Scientist: One aspartate stands out in this site, a negative charge on a helix surrounded by phenylalanines and other nonpolar residues. It belongs to our target, a PaaI family thioesterase from Nonomuraea, and the binder is a nanobody.

The target sequence is MDPDQGTIEVAFEASDRFTNPVGVIQGGFLAAMLDDTLGPALVATLPAGQFAPTLDLHVQFLRPARPGRLVGRGRVVRRGRQVCFMSGELLGPDGEPVAVATATAHIQSIGP

The starting nanobody is QVKLQESGGGLVQPGGSLRLSCASSVPISSLDRMGWYRQAPGKQRELVAGIRSFGFIEYADSVKGRFTISRDDAKNTVFLQMNSLTTEDTAVYYCNAEDRLRGTLNAYWGQGTQVTVSS

This is the structural model for those sequences.
Amino acid sequence: MDPDQGTIEVAFEASDRFTNPVGVIQGGFLAAMLDDTLGPALVATLPAGQFAPTLDLHVQFLRPARPGRLVGRGRVVRRGRQVCFMSGELLGPDGEPVAVATATAHIQSIGP
Amino acid sequence: QVKLQESGGGLVQPGGSLRLSCASSVPISSLDRMGWYRQAPGKQRELVAGIRSFGFIEYADSVKGRFTISRDDAKNTVFLQMNSLTTEDTAVYYCNAEDRLRGTLNAYWGQGTQVTVSS
């Protein structure tokens, strides 16, 4: 465990409802899993009253992904004054990377 | 404005269970993602569990197998069933919701509910 780096590891359960006709998970859902990995990693590092919605997410799809348990791993790469940079990967049910991503997020305050 | 109200926190002995509820002032089917974060004293806030309207569920590794997130659209409520609690689970638990209205990301937080695991 690395408590000082804004790292995260999460598990997703993906059913066959998310697959295309040949039985692999559609890329848009893999991207959503990566967004759900990177966002919480950043939120964990922010002071109360702030959050950082994703401004862009750049995904490279490495391998077909089958339904089952997928694992997202992410970290905050750099946090500037208003913009955060993040990276992550998504592992398929066999433990092999199926996608990687970088993302940019904008730090915002909650409330007015 | 979406308002979120947590309930179900309290004091429990190690090994016990609690069920947290988060009631929404709007239909939860209209929210993109709901979930739970927690923050222990002196620690950073961390994701506990998340659920999207189209069915993705995620758990932090530290709670997998012990906690279950679920939703009841008819009651506009998201639940967190917490079993096999340990003192490491002591924290304020916050309900969170996100939506995307006309391309604008909006995020909402409840006030938090204290969970204390102590013998």

How do they meet?

Colleague: All the structures and binding effects here come from computation, not measurement. Numbering is sequential along each chain, with no antibody scheme. That aspartate is the target's Asp36, which forms salt bridges with the binder's Arg33 and Arg52. The binder's CDR2 loop covers the target's Phe18 and Phe29, while CDR3 reaches its Phe51 and Pro53.

Scientist: What does S29F do? The binder's Ser29, in CDR1, has no steady contact with the target.

Colleague: It scores below the starting design, and the complex can no longer be modelled reliably. With no contact at stake, the interface offers no explanation.

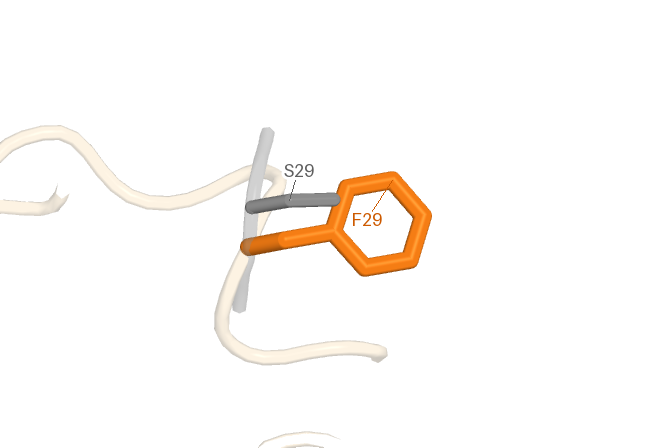
S29F, with no target residue near enough to draw; close-ups show old side chains in gray, new ones in orange and target residues in blue. Here and below, any dashes link polar atoms that lie close in one sampled model; the description keeps to bonds found in a majority of the models.

Scientist: And F54V? The binder's Phe54, in CDR2, rests against the target's Phe18 and Phe29.

Colleague: The predicted effect is about neutral, so the starting design remains the current lead. Val54 gives up that packing and makes a backbone hydrogen bond with the target's Arg17. The ring seems dispensable.

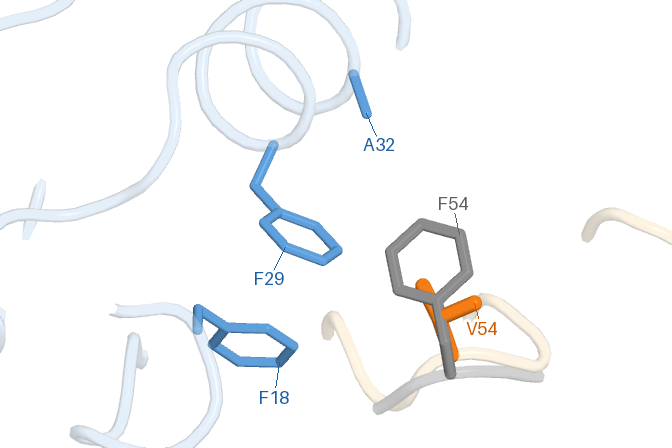
F54V beside the target's Phe18, Phe29 and Ala32.

Scientist: Take R52P+F54W+Y59K, all in CDR2. Besides Phe54, it replaces the binder's Arg52, which pairs with the target's Asp35 and Asp36, and Tyr59, whose backbone bonds to that of the target's Ala11.

Colleague: This is strongly disfavored by the calculation, and no dependable binding arrangement emerges. Proline removes the charge and constrains the backbone, either of which could matter, but the mutations cannot be judged separately.

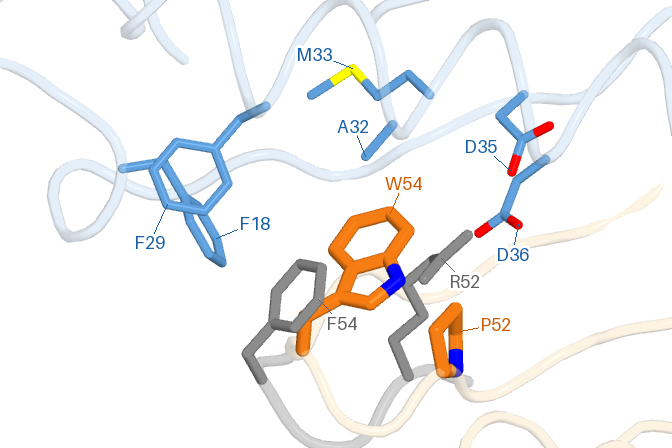
R52P and F54W near the target's Phe18, Phe29, Asp35 and Asp36.

Scientist: What about R33Y+F54L+I57V? The binder's Arg33, in CDR1, pairs with the target's Asp36. Phe54 changes again, and Ile57 in CDR2 only grazes the target's Ala11, Phe12 and Glu13.

Colleague: The design scores far below the current lead, with its placement uncertain. Tyrosine cannot supply arginine's salt bridge, a plausible cause that this combination does not isolate.

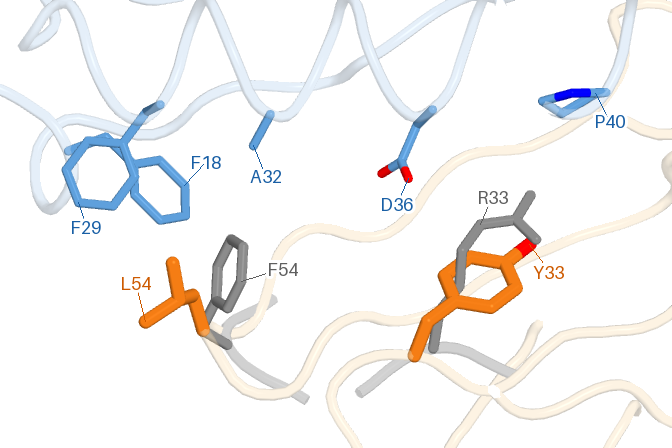
R33Y and F54L near the target's Phe18, Phe29 and Asp36.

Scientist: R33Y+R52S+F54L changes both binder arginines facing the target's aspartates, along with the ring beside its Phe18 and Phe29. How does that fare?

Colleague: The predicted effect is negative, and again the docking is unreliable. Losing charge pairing may contribute, though that doesn't explain why the drop is smaller than in the designs replacing just one arginine.

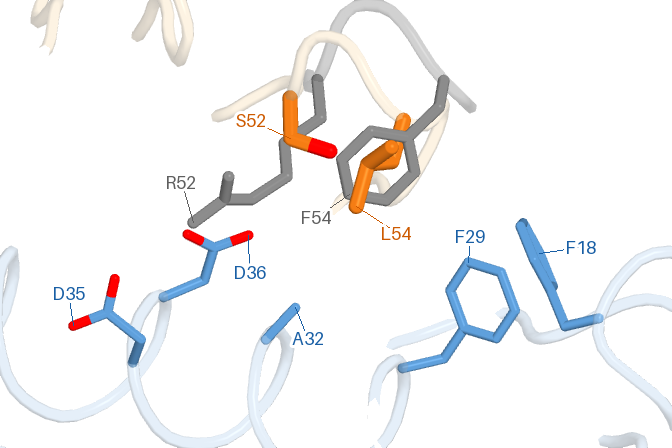
R52S and F54L near the target's Phe18, Phe29, Asp35 and Asp36.

Scientist: And E58F? The binder's Glu58, in CDR2, lies against the target's Phe12 and Asp36, close to the latter's negative charge.

Colleague: It is strongly favored by the calculation and becomes the current lead. Phe58 contacts the target's Val10, Phe12 and Asp36, probably relieving repulsion while covering nonpolar surface. The binder's Arg33 gains a salt bridge to the target's Asp35. In the framework, Gln44 reaches the target's Pro3 and Arg45 bonds to the backbone of its Leu46, while Trp109 loses contact with its Ile110.

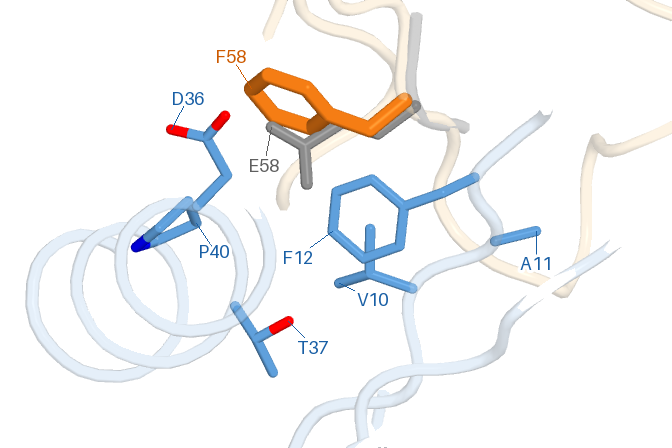
E58F among the target's Val10, Phe12, Asp36 and Pro40.

Scientist: On that background, the binder's Phe54 only brushes the target's Arg17, Phe18, Phe29 and Ala32. What comes of F54Y?

Colleague: It scores about level with the current lead and is not kept. Tyr54 makes a backbone hydrogen bond with the target's Arg17, while the binder's Arg33 loses its bridge to the target's Asp35. Apparently the hydroxyl adds little.

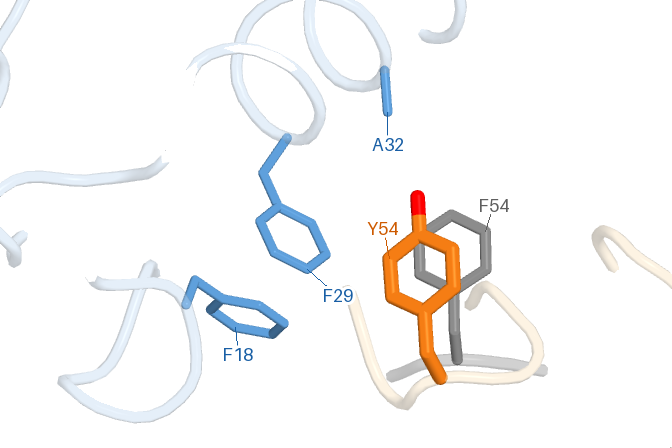
F54Y beside the target's Phe18, Phe29 and Ala32.

Scientist: How about R33H, where the binder's arginine bridges the target's Asp35 and Asp36?

Colleague: The predicted effect is strongly negative. His33 hardly reaches the target's Asp36, and both bridges disappear. Histidine is shorter and mostly uncharged at neutral pH, so this single mutation suggests the position needs a long, positive side chain.

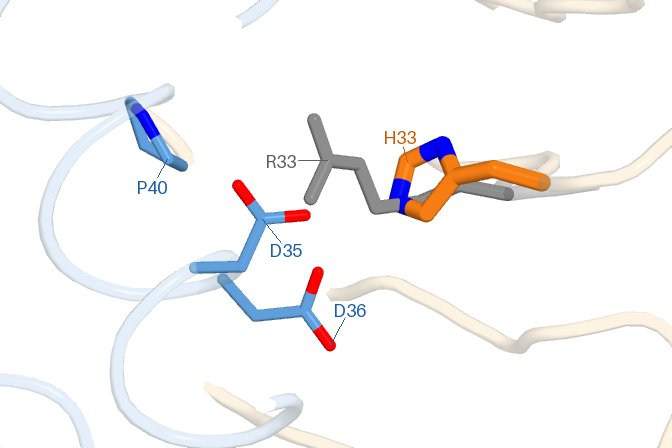
R33H facing the target's Asp35, Asp36 and Pro40.

Scientist: And F58D, replacing the binder's ring against the target's Val10, Phe12 and Asp36?

Colleague: That scores far below the current lead, without a trustworthy model of the complex. Aspartate probably restores the repulsion with the target's Asp36 while leaving nonpolar surface uncovered.

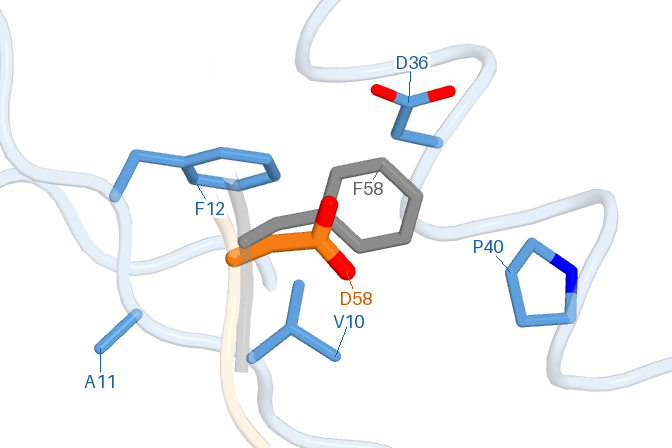
F58D near the target's Val10, Phe12 and Asp36.

Scientist: Consider F56D+I57V+L105F. The binder's Phe56, in CDR2, nestles among the target's Phe18, Phe29, Ala32 and Met33. Ile57 skims the target's strand around Phe12, and Leu105, in CDR3, meets its Phe51 and Pro53.

Colleague: The combination is disfavored by the calculation. Phe105 keeps the same partners and Val57 stays marginal, but Asp56 makes only faint contact with the target's Phe18 and Met33. A charge in that greasy patch is the likeliest cause, though it is not tested alone.

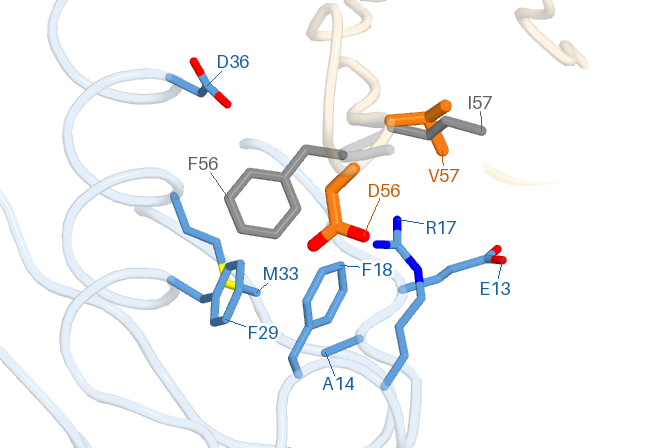
F56D and I57V near the target's Glu13, Phe18, Phe29 and Met33.

Scientist: What of G55I+F56L+A107P? The binder's Gly55, in CDR2, lightly touches the target's Arg17 and Phe18, Phe56 occupies that same patch, and Ala107, in CDR3, contacts the target's Phe51.

Colleague: The predicted effect is positive, making this the current lead. Ile55 meets the target's Phe29 and makes a backbone hydrogen bond with its Arg17. Leu56 retains the target's Phe18, Ala32 and Met33, and Pro107 touches both its Phe51 and Ile110. Broader nonpolar coverage may be the reason, but no single mutation can take the credit.

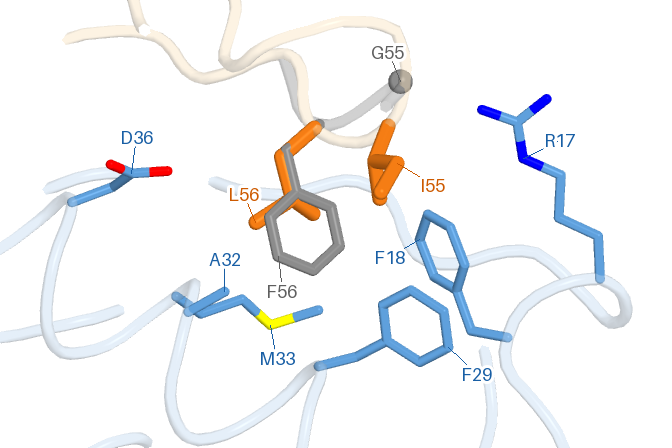
G55I and F56L among the target's Arg17, Phe18, Phe29 and Met33.

Scientist: What happens with F58I? The binder's Phe58 still sits against the target's Val10, Phe12 and Asp36.

Colleague: It is heavily disfavored by the calculation. Ile58 keeps those partners, but the binder's framework Leu47 and Lys64 lose contact with the target's Val10 and Ala11, respectively. Being nonpolar seems insufficient here; a flat ring may seat the binder better than a branched chain.

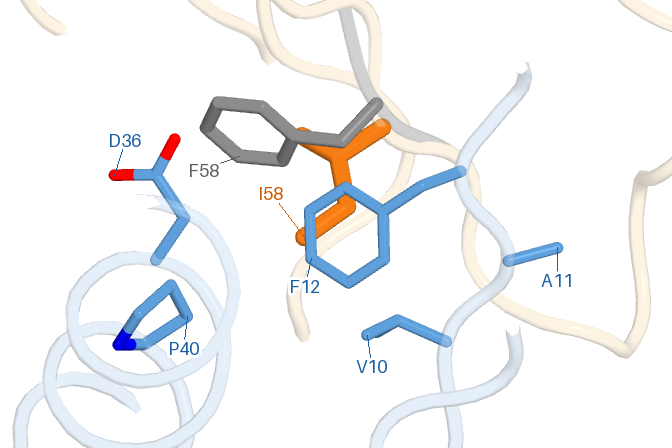
F58I among the target's Val10, Phe12 and Asp36.

Scientist: And R52V+Y59W+P107F? The binder's Arg52 pairs with the target's Asp35 and Asp36, Tyr59 bonds to its Ala11 backbone, and Pro107 lies against its Phe51 and Ile110.

Colleague: This design scores well below the current lead by a large margin, and its position on the target is unresolved. Valine cannot pair with the aspartates, but the bulkier rings could also contribute.

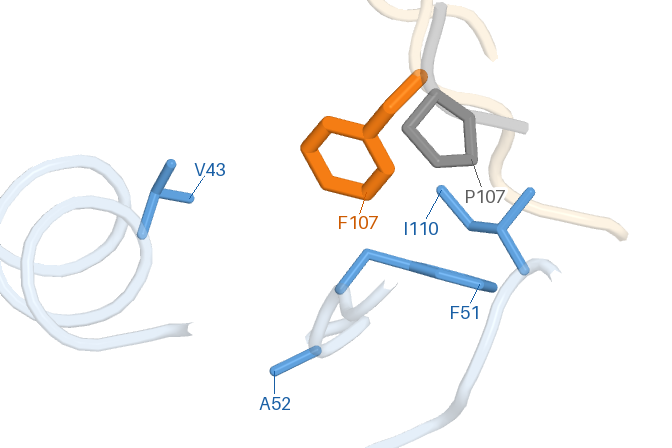
P107F near the target's Val43, Phe51 and Ile110.

Scientist: How does F54S compare? The binder's Phe54 now just grazes the target's Arg17.

Colleague: The predicted effect is roughly nil, and the current lead stays. Ser54 has no lasting contact, and the binder's Leu47 and Phe58 lose touch with the target's Val10. Like valine and tyrosine, serine suggests a tolerant position.

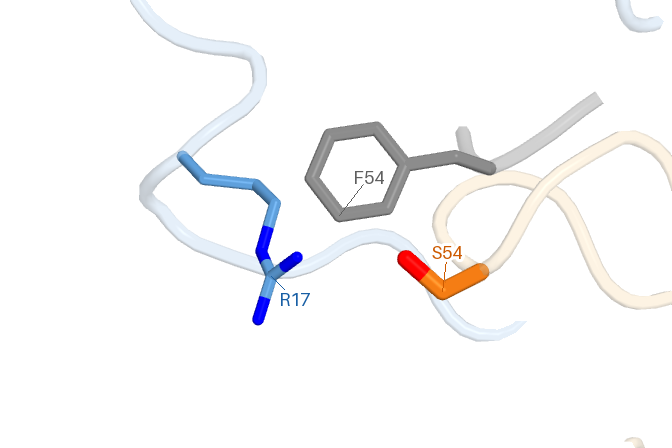
F54S near the target's Arg17.

Scientist: Take L56V+I57L+P107W. The binder's Leu56 contacts the target's Phe18, Ala32 and Met33, Ile57 skims its Ala11 and Phe12, and Pro107 meets its Phe51 and Ile110.

Colleague: The predicted effect is negative and large, with no credible binding geometry. Valine may underfill its patch or tryptophan may crowd its neighbors; the causes cannot be separated.

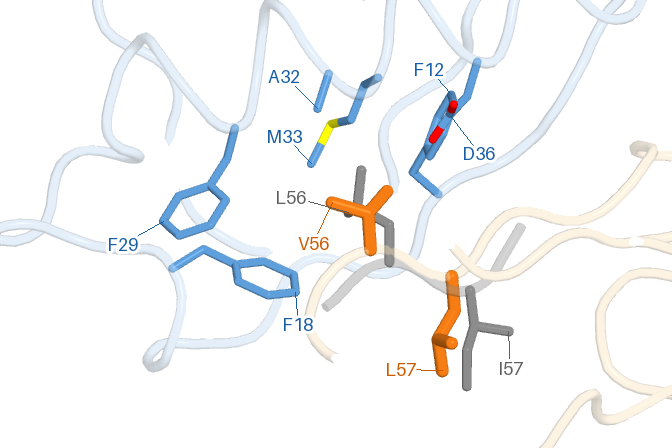
L56V and I57L near the target's Phe12, Phe18, Ala32 and Met33.

Scientist: What about I55E? The binder's Ile55 leans on the target's Phe29 and has a backbone hydrogen bond with its Arg17.

Colleague: It scores above the current lead and takes its place. Glu55 forms a salt bridge with the target's Arg17, and the binder's Phe54 takes over the contact with the target's Phe29. The acid likely suits this spot because it meets an opposite charge while a neighbor covers the ring.

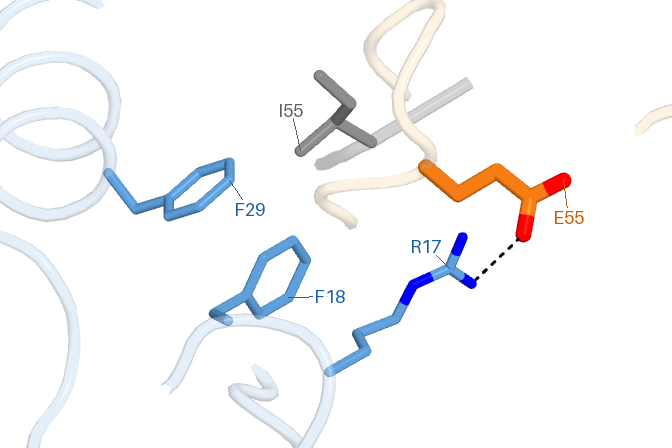
I55E beside the target's Arg17, Phe18 and Phe29.

Scientist: And P107H, where the binder's proline touches the target's Phe51 and Ile110?

Colleague: It is disfavored by the calculation. His107 keeps the target's Phe51 but loses its Ile110. A compact, nonpolar ring probably fits between them better than a larger, polar one.

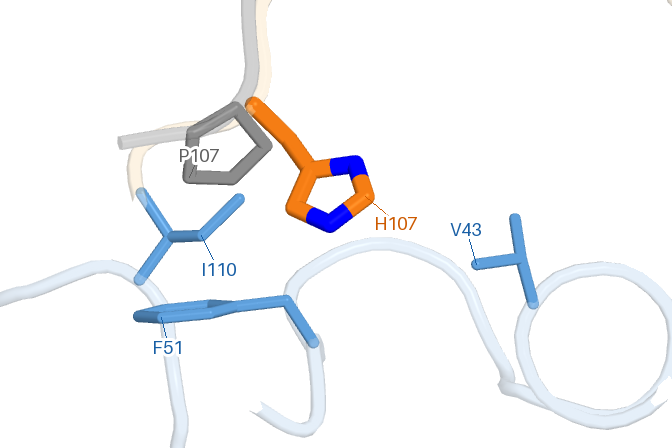
P107H near the target's Val43, Phe51 and Ile110.

Scientist: Which design comes out best overall?

Colleague: The one carrying G55E+F56L+E58F+A107P. It scores far above the start, and its interface is predicted with confidence.

Its sequence is QVKLQESGGGLVQPGGSLRLSCASSVPISSLDRMGWYRQAPGKQRELVAGIRSFELIFYADSVKGRFTISRDDAKNTVFLQMNSLTTEDTAVYYCNAEDRLRGTLNPYWGQGTQVTVSS

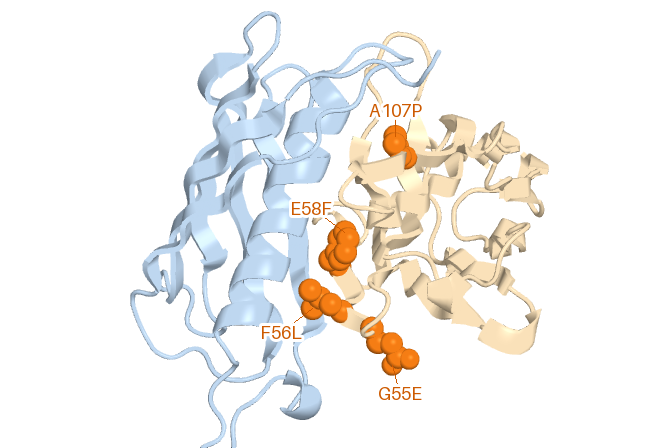
The whole final complex, with the target in pale blue, the binder in pale orange and side chains that differ from the start as orange spheres.

Scientist: So what does this target want from a binder?

Colleague: The predictions favor arginines at binder positions 33 and 52, facing the target's Asp35 and Asp36. The evidence is firmer for Arg33, since Arg52 changes only in combinations. They favor phenylalanine at 58, against the target's Val10 and Phe12, and glutamate at 55, opposite its Arg17.

More tentatively, they favor leucine or phenylalanine at 56, by the target's Phe18 and Met33, and proline at 107, between its Phe51 and Ile110. Position 54 tolerates varied side chains. The binder's Tyr59 and Asp61 retain backbone bonds to the target's strand, and framework Tyr37, Leu47 and Trp109 cover the surface around its Pro40 and Val43.

The calculations argue against an acid or isoleucine at binder position 58, histidine at 33 or 107, phenylalanine at 29 and, less certainly, an acid at 56. Here, an acid is predicted to help when it faces the target's arginine and to hurt when it sits beside its aspartate.